# Designing a nanobody against acyl carrier protein

The target is acyl carrier protein from Enterobacterales: MVDKIEARIFELVAPYNGRSWLTFKKPILTGDSSLNHTMKMDEQEAMDLLDEIFTEFHLEHDALDFSTYFPGSKTQSKPLTINMLIESAKAGRWLY

The starting nanobody, numbered sequentially along its chain: EVQLVESGGGLVQPGGSLRLSCAASGVDVSNYGMGWFRQAPGKGREFVATHVIDGGEGRTNYADSVKGRFTISRDNAGNSVYLQMNSLRAEDTAVYYCLFARVSNGRWRDSDSYWGQGTQVTVSS

This is the structural model for those sequences.
Amino acid sequence: MVDKIEARIFELVAPYNGRSWLTFKKPILTGDSSLNHTMKMDEQEAMDLLDEIFTEFHLEHDALDFSTYFPGSKTQSKPLTINMLIESAKAGRWLY
Amino acid sequence: EVQLVESGGGLVQPGGSLRLSCAASGVDVSNYGMGWFRQAPGKGREFVATHVIDGGEGRTNYADSVKGRFTISRDNAGNSVYLQMNSLRAEDTAVYYCLFARVSNGRWRDSDSYWGQGTQVTVSS
């Protein structure tokens, strides 16, 4: 089963899966879920999680352009999906 | 020690009213979202009403089943949240819980949240 990396990434992501203030429900996380759109993590949470993942999987921290996903304005941002993290961890480098 | 104390529950006839209060101590919750949730026997805990501060503005949301009948309000000076419940129905019977939690980007932060012990509301003819 290829899924040791996948399982570990879901384990690292899970503590950041918050509840909607509107419905009080957690999203069900899949590989298509995103840190910024599905989970709506704030910037500090996202930086902390990405730093943790990149450190554990030995990815280059400055390979990811954070502003692509968390631009700080109302402009549309690219989703940062859990699959992107899984595939990059498998590759040993940030792929996106 | 952080404590949330609900009060105001009780037995009431259908069509009646109750006002629930929840007071926090041991923490400054002025920047927290506040909410009321309920759990009927044999069911999961369900959302009732929330009040959050977003961009300096108070915003509220209600479950469809209580909209127009229940009103949430808060008193930051007293670290308190209230739920005015009017036109009560038998299906409103439940244990009501208050929640104080930090909210960012439309999400409650589980790691910075507190729940009350609950107060029983019974609506019975």

Every structure and every change in binding described here is a computer prediction, not an experimental observation.

## The middle of CDR3 and its partner in CDR2

The first mutant, N105D, is a poorer predicted binder than the starting design. It puts a negative charge in place of a neutral amide in CDR3, the nanobody's third binding loop. Neither sequence can be placed on the target with confidence, so there are no reliable contacts to explain the difference.

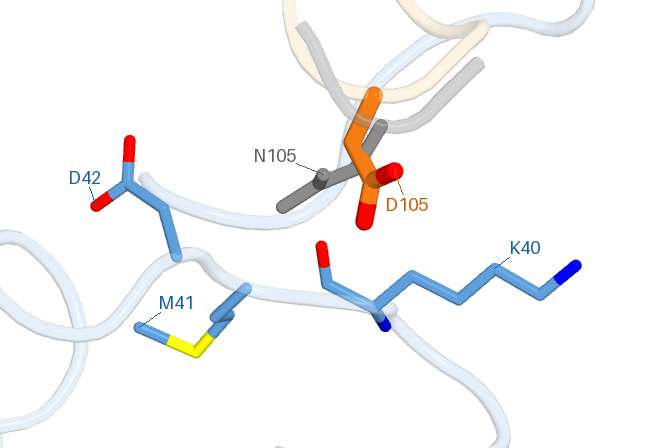
Close-up of N105D with the target's Lys40, Met41 and Asp42, showing the old side chain in gray, the new one in orange and target residues in blue. These views use one predicted model apiece and draw its polar contacts as dashes; the text follows the consensus of the predictions, so the two can differ.

With N105L, the modelled interface also deteriorates. Leucine is close to asparagine in size but is hydrophobic, and its side chain cannot form hydrogen bonds. The binding arrangement is again uncertain, and Asn105 stays.

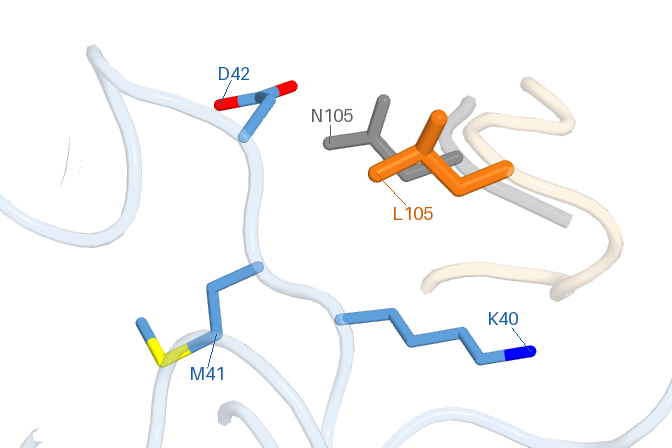
Close-up of N105L with the target's Lys40, Met41 and Asp42.

The next mutant combines T50S in CDR2 with W108Y in CDR3, and it is a far better predicted binder. The nanobody now takes up a well-defined position. Its Ser50 rests against the target's Trp21, while its Tyr108 forms a backbone-to-backbone hydrogen bond with the target's Arg19 and lies against Arg19, Trp21 and Phe24.

Both new side chains are smaller than the old ones, which may let the nanobody close around these bulky target residues. This mutant alone cannot divide the credit between them. Both substitutions are carried forward in the best design so far.

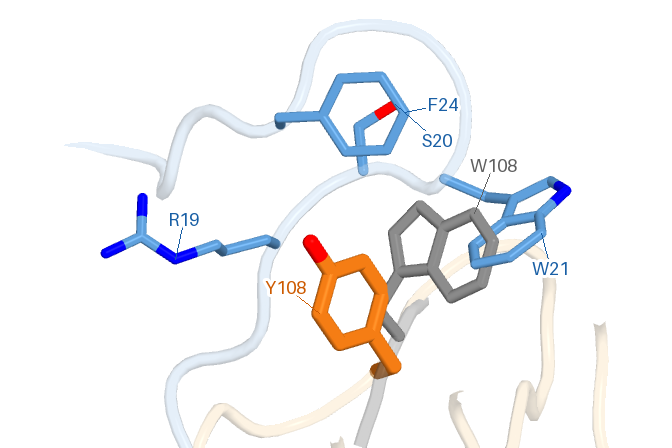
Close-up of W108Y with the target's Arg19, Ser20, Trp21 and Phe24.

## Polar and charged residues along CDR3

Adding S104D makes the modelled interface deteriorate sharply. The nanobody's Ser104 forms a hydrogen bond with the target's Asp42, a natural pairing of hydroxyl and carboxylate. An aspartate cannot normally donate that bond, and it would bring two negative charges together. That probably explains why the mutant has no dependable placement.

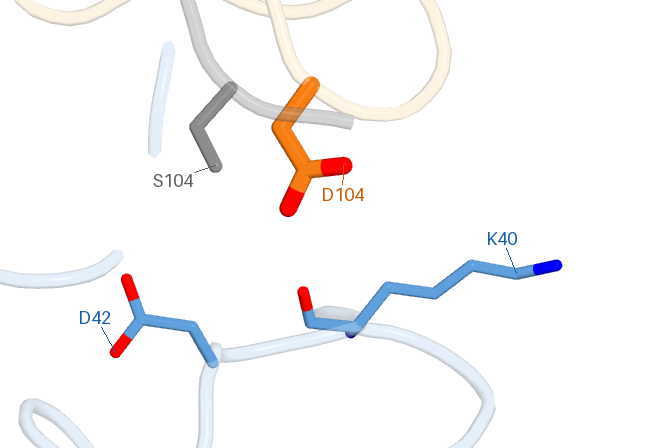
Close-up of S104D with the target's Lys40 and Asp42.

L99D and D110G, made together in CDR3, give a much poorer predicted binder. In the best design so far, Leu99 touches the target's Trp21 and Phe24, while Asp110 leans on the target's Arg19 and forms salt bridges with Arg19 and Lys26. The mutant puts a charge at an aromatic contact and also removes the partner of those basic residues. Either could account for the loss of a clear binding arrangement.

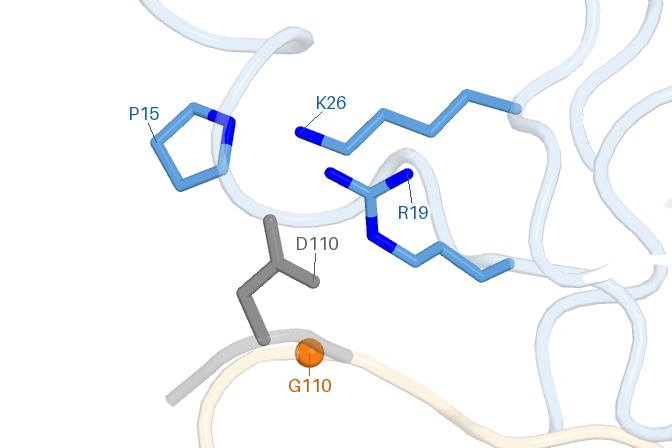
Close-up of D110G with the target's Pro15, Arg19 and Lys26, with the mutant laid onto the earlier design's pose.

When D110Y is tried alone, the modelled interface again deteriorates greatly. Tyrosine offers a broad ring but no charge to pair with the target's Arg19 and Lys26, and the complex becomes uncertain. Glycine and tyrosine differ widely in size, yet both lack a carboxylate, which suggests that charge matters here. The nanobody keeps Asp110.

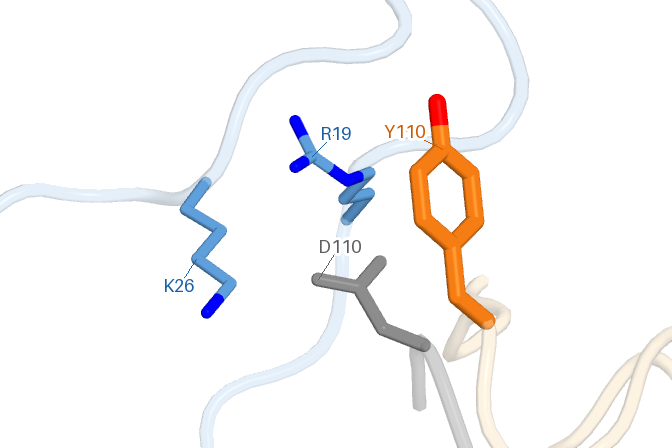
Close-up of D110Y with the target's Arg19 and Lys26.

## From the edge of CDR2 back to CDR3

R59Y, in CDR2, yields a better predicted binder. Neither the arginine nor the tyrosine makes a lasting contact with the target, so contacts do not explain the gain. An indirect effect on the loop's shape or the nanobody's charge is possible. Tyr59 joins Ser50 and Tyr108 in the best design so far.

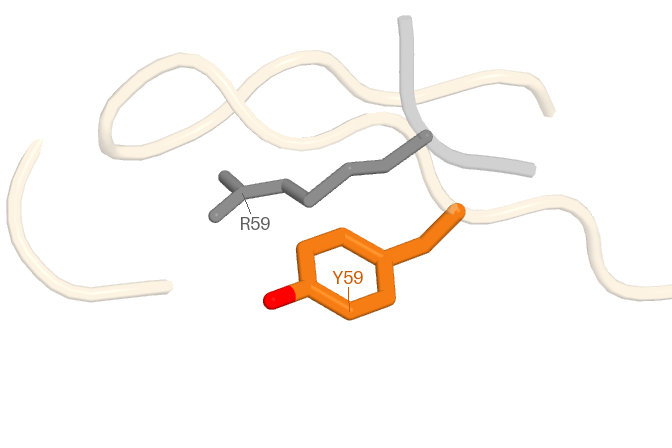
Close-up of R59Y, with no target residue near enough to be drawn.

With N105V, the modelled interface deteriorates markedly. The nanobody's Asn105 forms a hydrogen bond with the backbone of the target's Lys40, and with valine there the nanobody can no longer be placed reliably. Valine's side chain cannot make such a bond, and its branching may also strain the loop. Aspartate and leucine, tried in the starting design, likewise lack the amide, so that group may be what this site favors.

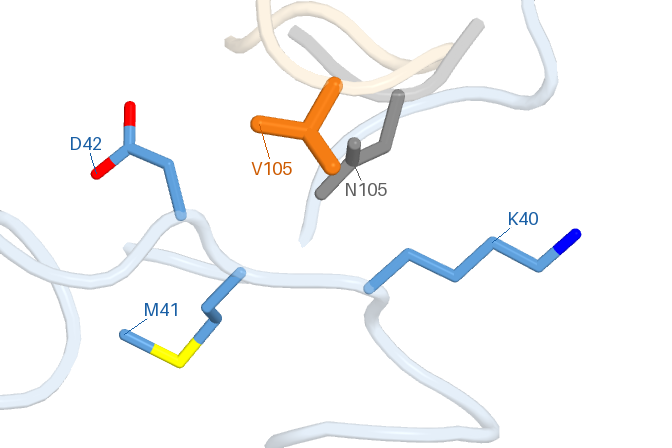
Close-up of N105V with the target's Lys40, Met41 and Asp42.

## Position 107 in CDR3

The R107N mutant is a far poorer predicted binder. The nanobody's Arg107 forms hydrogen bonds with the backbone of the target's Met39 and Lys40, lies along Lys40 and makes a salt bridge with Glu45. Asparagine keeps the bond to Met39 but loses the rest, resting on the target's Arg19 instead, as the nanobody's Asp110 also does in this mutant. A short, neutral amide apparently cannot match the reach and charge of arginine.

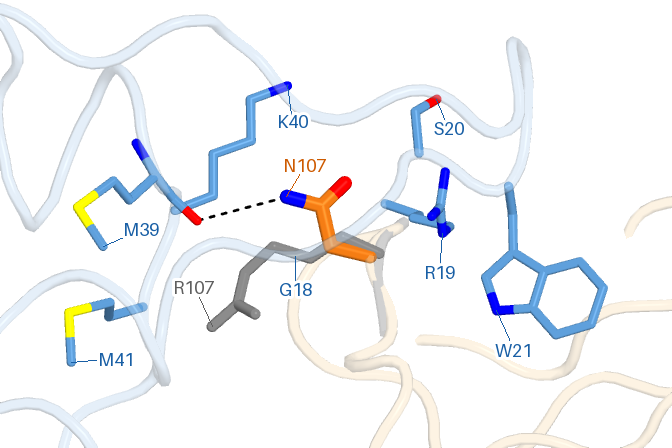
Close-up of R107N with target residues including Arg19, Met39 and Lys40.

Pairing R107E with Y108H causes a large deterioration in the modelled interface. No trustworthy arrangement emerges. Glutamate reverses the charge of a residue that pairs with the target's Glu45, while histidine shrinks the ring that lies against the target's Arg19, Trp21 and Phe24. Both are plausible causes, and this mutant cannot separate them.

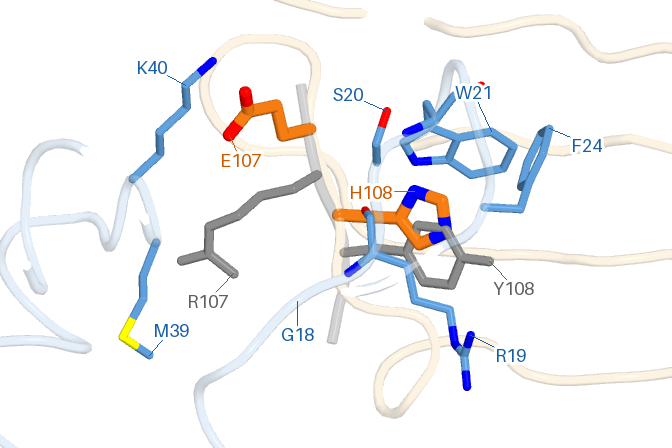
Close-up of R107E and Y108H with target residues including Arg19, Trp21, Phe24 and Lys40, with the mutant laid onto the earlier design's pose.

S50Y together with R107M also makes a much poorer predicted binder. The nanobody's Tyr50 keeps serine's contact with the target's Trp21 and reaches Leu22 as well. Met107 spreads across the target's Gly18, Arg19, Ser20, Pro27 and Lys40, but has none of arginine's hydrogen bonds or its salt bridge. The wider contact may fail to repay those polar interactions, or tyrosine may crowd Trp21.

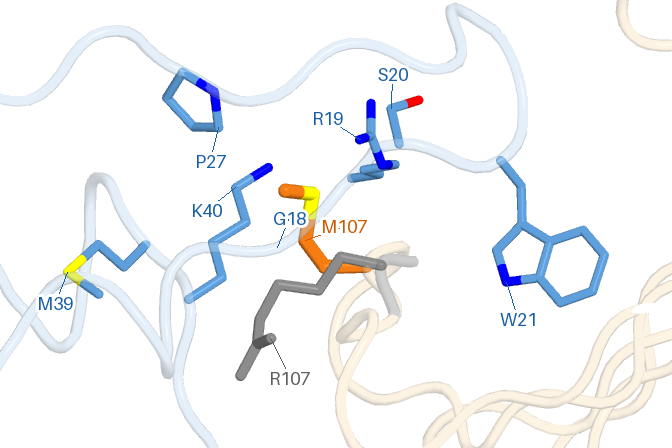
Close-up of R107M with target residues including Gly18, Arg19, Ser20, Pro27 and Lys40.

For G33S in CDR1 combined with R107F, the modelled interface deteriorates steeply. The nanobody's Gly33 only grazes the target's Trp21, whereas Ser33 presses against it. Phe107 covers the same target residues as methionine and gives up the same polar interactions, while the nanobody's Asn105 gains contact with the target's Lys40.

Touching more of the target is evidently not enough. Every replacement for Arg107 removes a long, positively charged hydrogen-bond donor, a likely common cause, although only R107N tests the position alone. Arg107 stays.

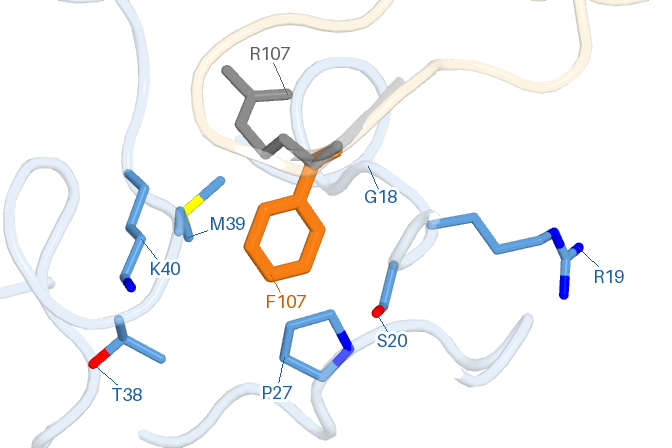
Close-up of R107F with target residues including Gly18, Arg19, Ser20, Pro27 and Lys40.

## Around the target's Trp21 and Phe24

S50G produces a poorer predicted binder than the best design so far. Without a side chain, the nanobody's position 50 only brushes the target's Trp21. The framework contacts shift too: the nanobody's Phe47 moves from the target's Phe24 to Leu22, its Asn61 also meets Leu22, and its Trp115 meets Phe24. Serine may supply just enough bulk to seat Trp21, and the new contacts do not seem to make up for its removal.

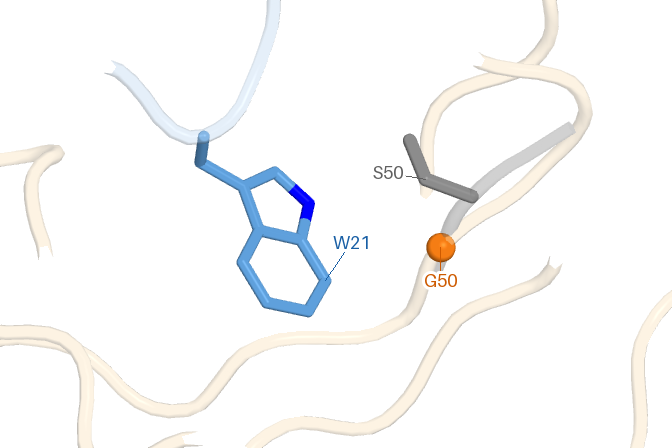
Close-up of S50G with the target's Trp21.

With Y108A, the modelled interface deteriorates substantially. Alanine keeps the backbone hydrogen bond to the target's Arg19 but loses tyrosine's packing against Arg19, Trp21 and Phe24. The backbone bond is therefore not sufficient, and the ring probably contributes by filling the space among these residues.

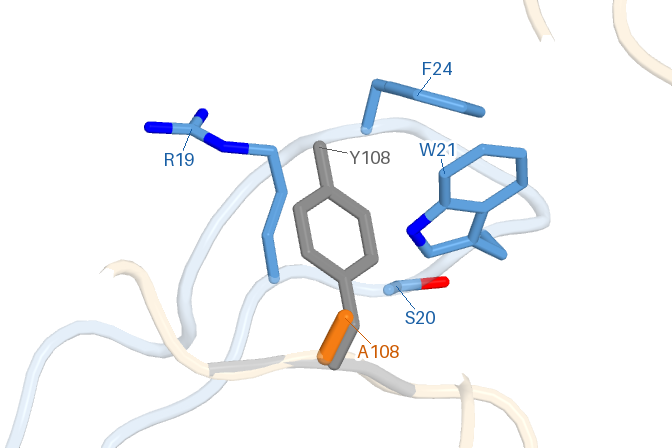
Close-up of Y108A with the target's Arg19, Ser20, Trp21 and Phe24.

Y108W restores the starting residue and gives a far poorer predicted binder. Tryptophan keeps the backbone bond and still meets the target's Arg19 and Trp21, but it misses Phe24. Next door, the nanobody's Arg107 trades its bond to the target's Lys40 and its salt bridge with Glu45 for contacts with Gly18 and Arg19. The larger ring seems to fit less well. Because Ser50 is still present, this reversal shows that Tyr108 matters in its own right, while leaving the share of T50S unknown.

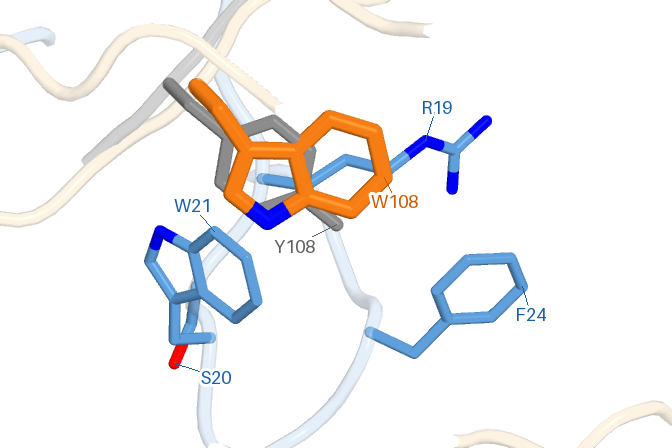
Close-up of Y108W with the target's Arg19, Ser20, Trp21 and Phe24.

On its own, Y108H makes the modelled interface deteriorate by a wide margin. Histidine retains the backbone bond and touches the same target residues as tyrosine, and the only contact lost is between the nanobody's Arg107 and the target's Lys40. That does little to explain so large a change, though a smaller, more polar ring may pack less effectively. Tyr108 is kept, having outdone both smaller and larger side chains.

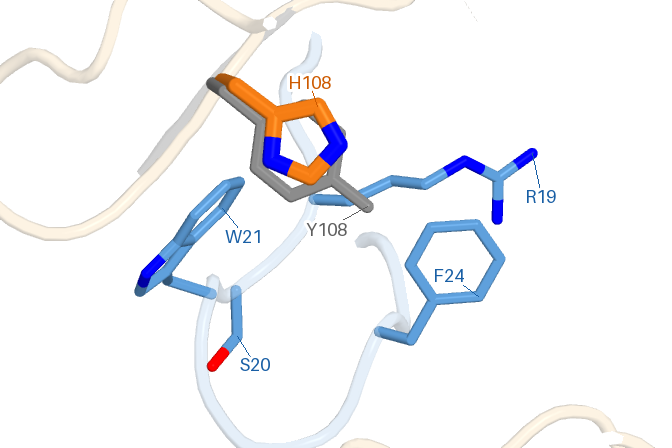
Close-up of Y108H with the target's Arg19, Ser20, Trp21 and Phe24.

## The base of CDR3 and nearby CDR1

The modelled interface improves with S113E, near the end of CDR3. Neither serine nor glutamate holds a steady contact with the target, but the nanobody's Arg107 rearranges. It gives up its bonds to the target's Met39 and Lys40 and its salt bridge with Glu45, and instead bonds to the backbone of Gly18 and rests on Arg19 and Ser20.

A similar shift accompanies Y108W, with the opposite outcome, so the shift alone does not explain the gain. It does suggest that arginine's value at 107 is not tied to one salt bridge. Glu113 is carried into the best design so far.

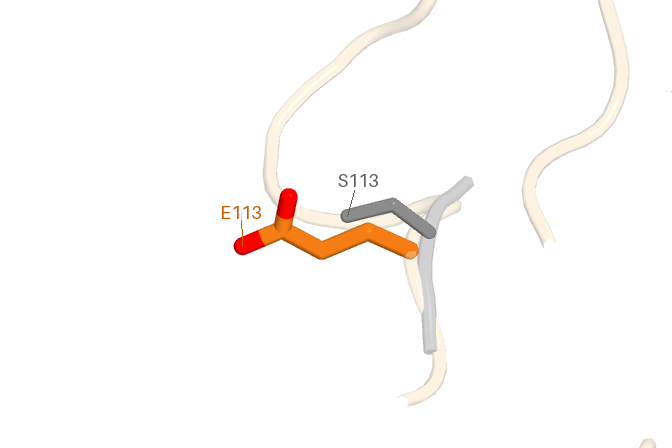
Close-up of S113E, with no target residue near enough to be drawn.

G33D in CDR1 and L99D in CDR3 together make a much poorer predicted binder. The nanobody's Gly33 skims the target's Trp21 and its Leu99 sits against that ring. With aspartate at both positions, the complex has no convincing arrangement. Burying carboxylates beside a hydrophobic ring is probably costly, although neither substitution is tested alone.

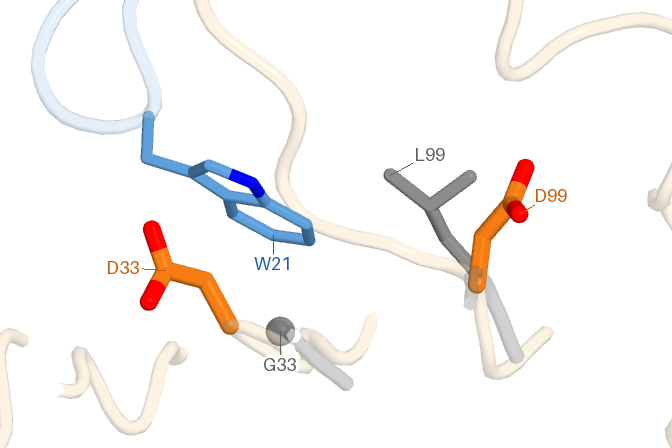
Close-up of L99D and G33D with the target's Trp21, with the mutant laid onto the earlier design's pose.

## What this target wants from a binder

The best design overall carries T50S, R59Y, W108Y and S113E. It is a far better predicted binder than the start, and its interface is modelled with confidence.

Its sequence is: EVQLVESGGGLVQPGGSLRLSCAASGVDVSNYGMGWFRQAPGKGREFVASHVIDGGEGYTNYADSVKGRFTISRDNAGNSVYLQMNSLRAEDTAVYYCLFARVSNGRYRDSDEYWGQGTQVTVSS

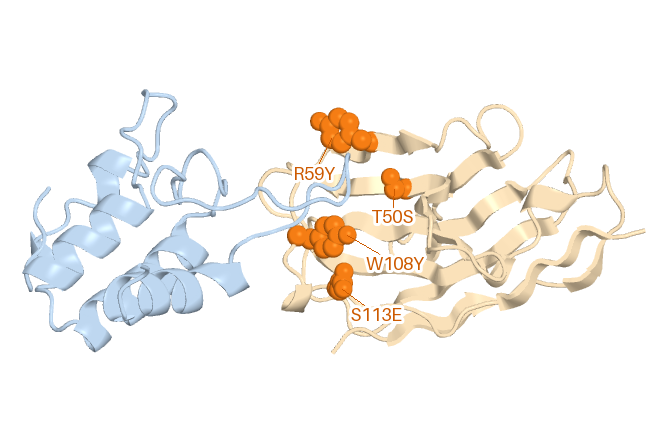
The whole final complex, with the target in pale blue, the nanobody in pale orange and the side chains that differ from the start as orange spheres.

The predictions favor a snug, uncharged surface around the target's exposed Trp21 and Phe24. The nanobody's Ser50, Val52, Leu99, Ala101 and Val103 surround Trp21, and its framework residues Phe37 and Phe47 meet Phe24. Tyr108 touches both rings and is preferred to alanine, histidine or tryptophan. Position 50 appears to suit a small side chain, but not glycine. Backbone hydrogen bonds from the nanobody's Gly106 and Tyr108 to the target's Trp21 and Arg19 hold CDR3 alongside this target loop.

Around that core, the predictions favor matched polar groups: a hydroxyl at 104 for the target's Asp42, an amide at 105 for the backbone of Lys40, arginine at 107 for backbone hydrogen bonding, and a negative charge at 110 for Arg19 and Lys26. The nanobody's Arg102 and Arg109 form salt bridges with the target's Glu45, and Arg109 also meets Pro15 and Tyr16. The nanobody's Asp112 sits close to the like charge of Glu45, but none of these three positions is tested. Tyr59 and Glu113 help in the model without steady contacts of their own.

The predictions argue against an acid facing the target's Asp42, against trading the polar residues of CDR3 for hydrophobic bulk and, less certainly, against placing acids beside Trp21.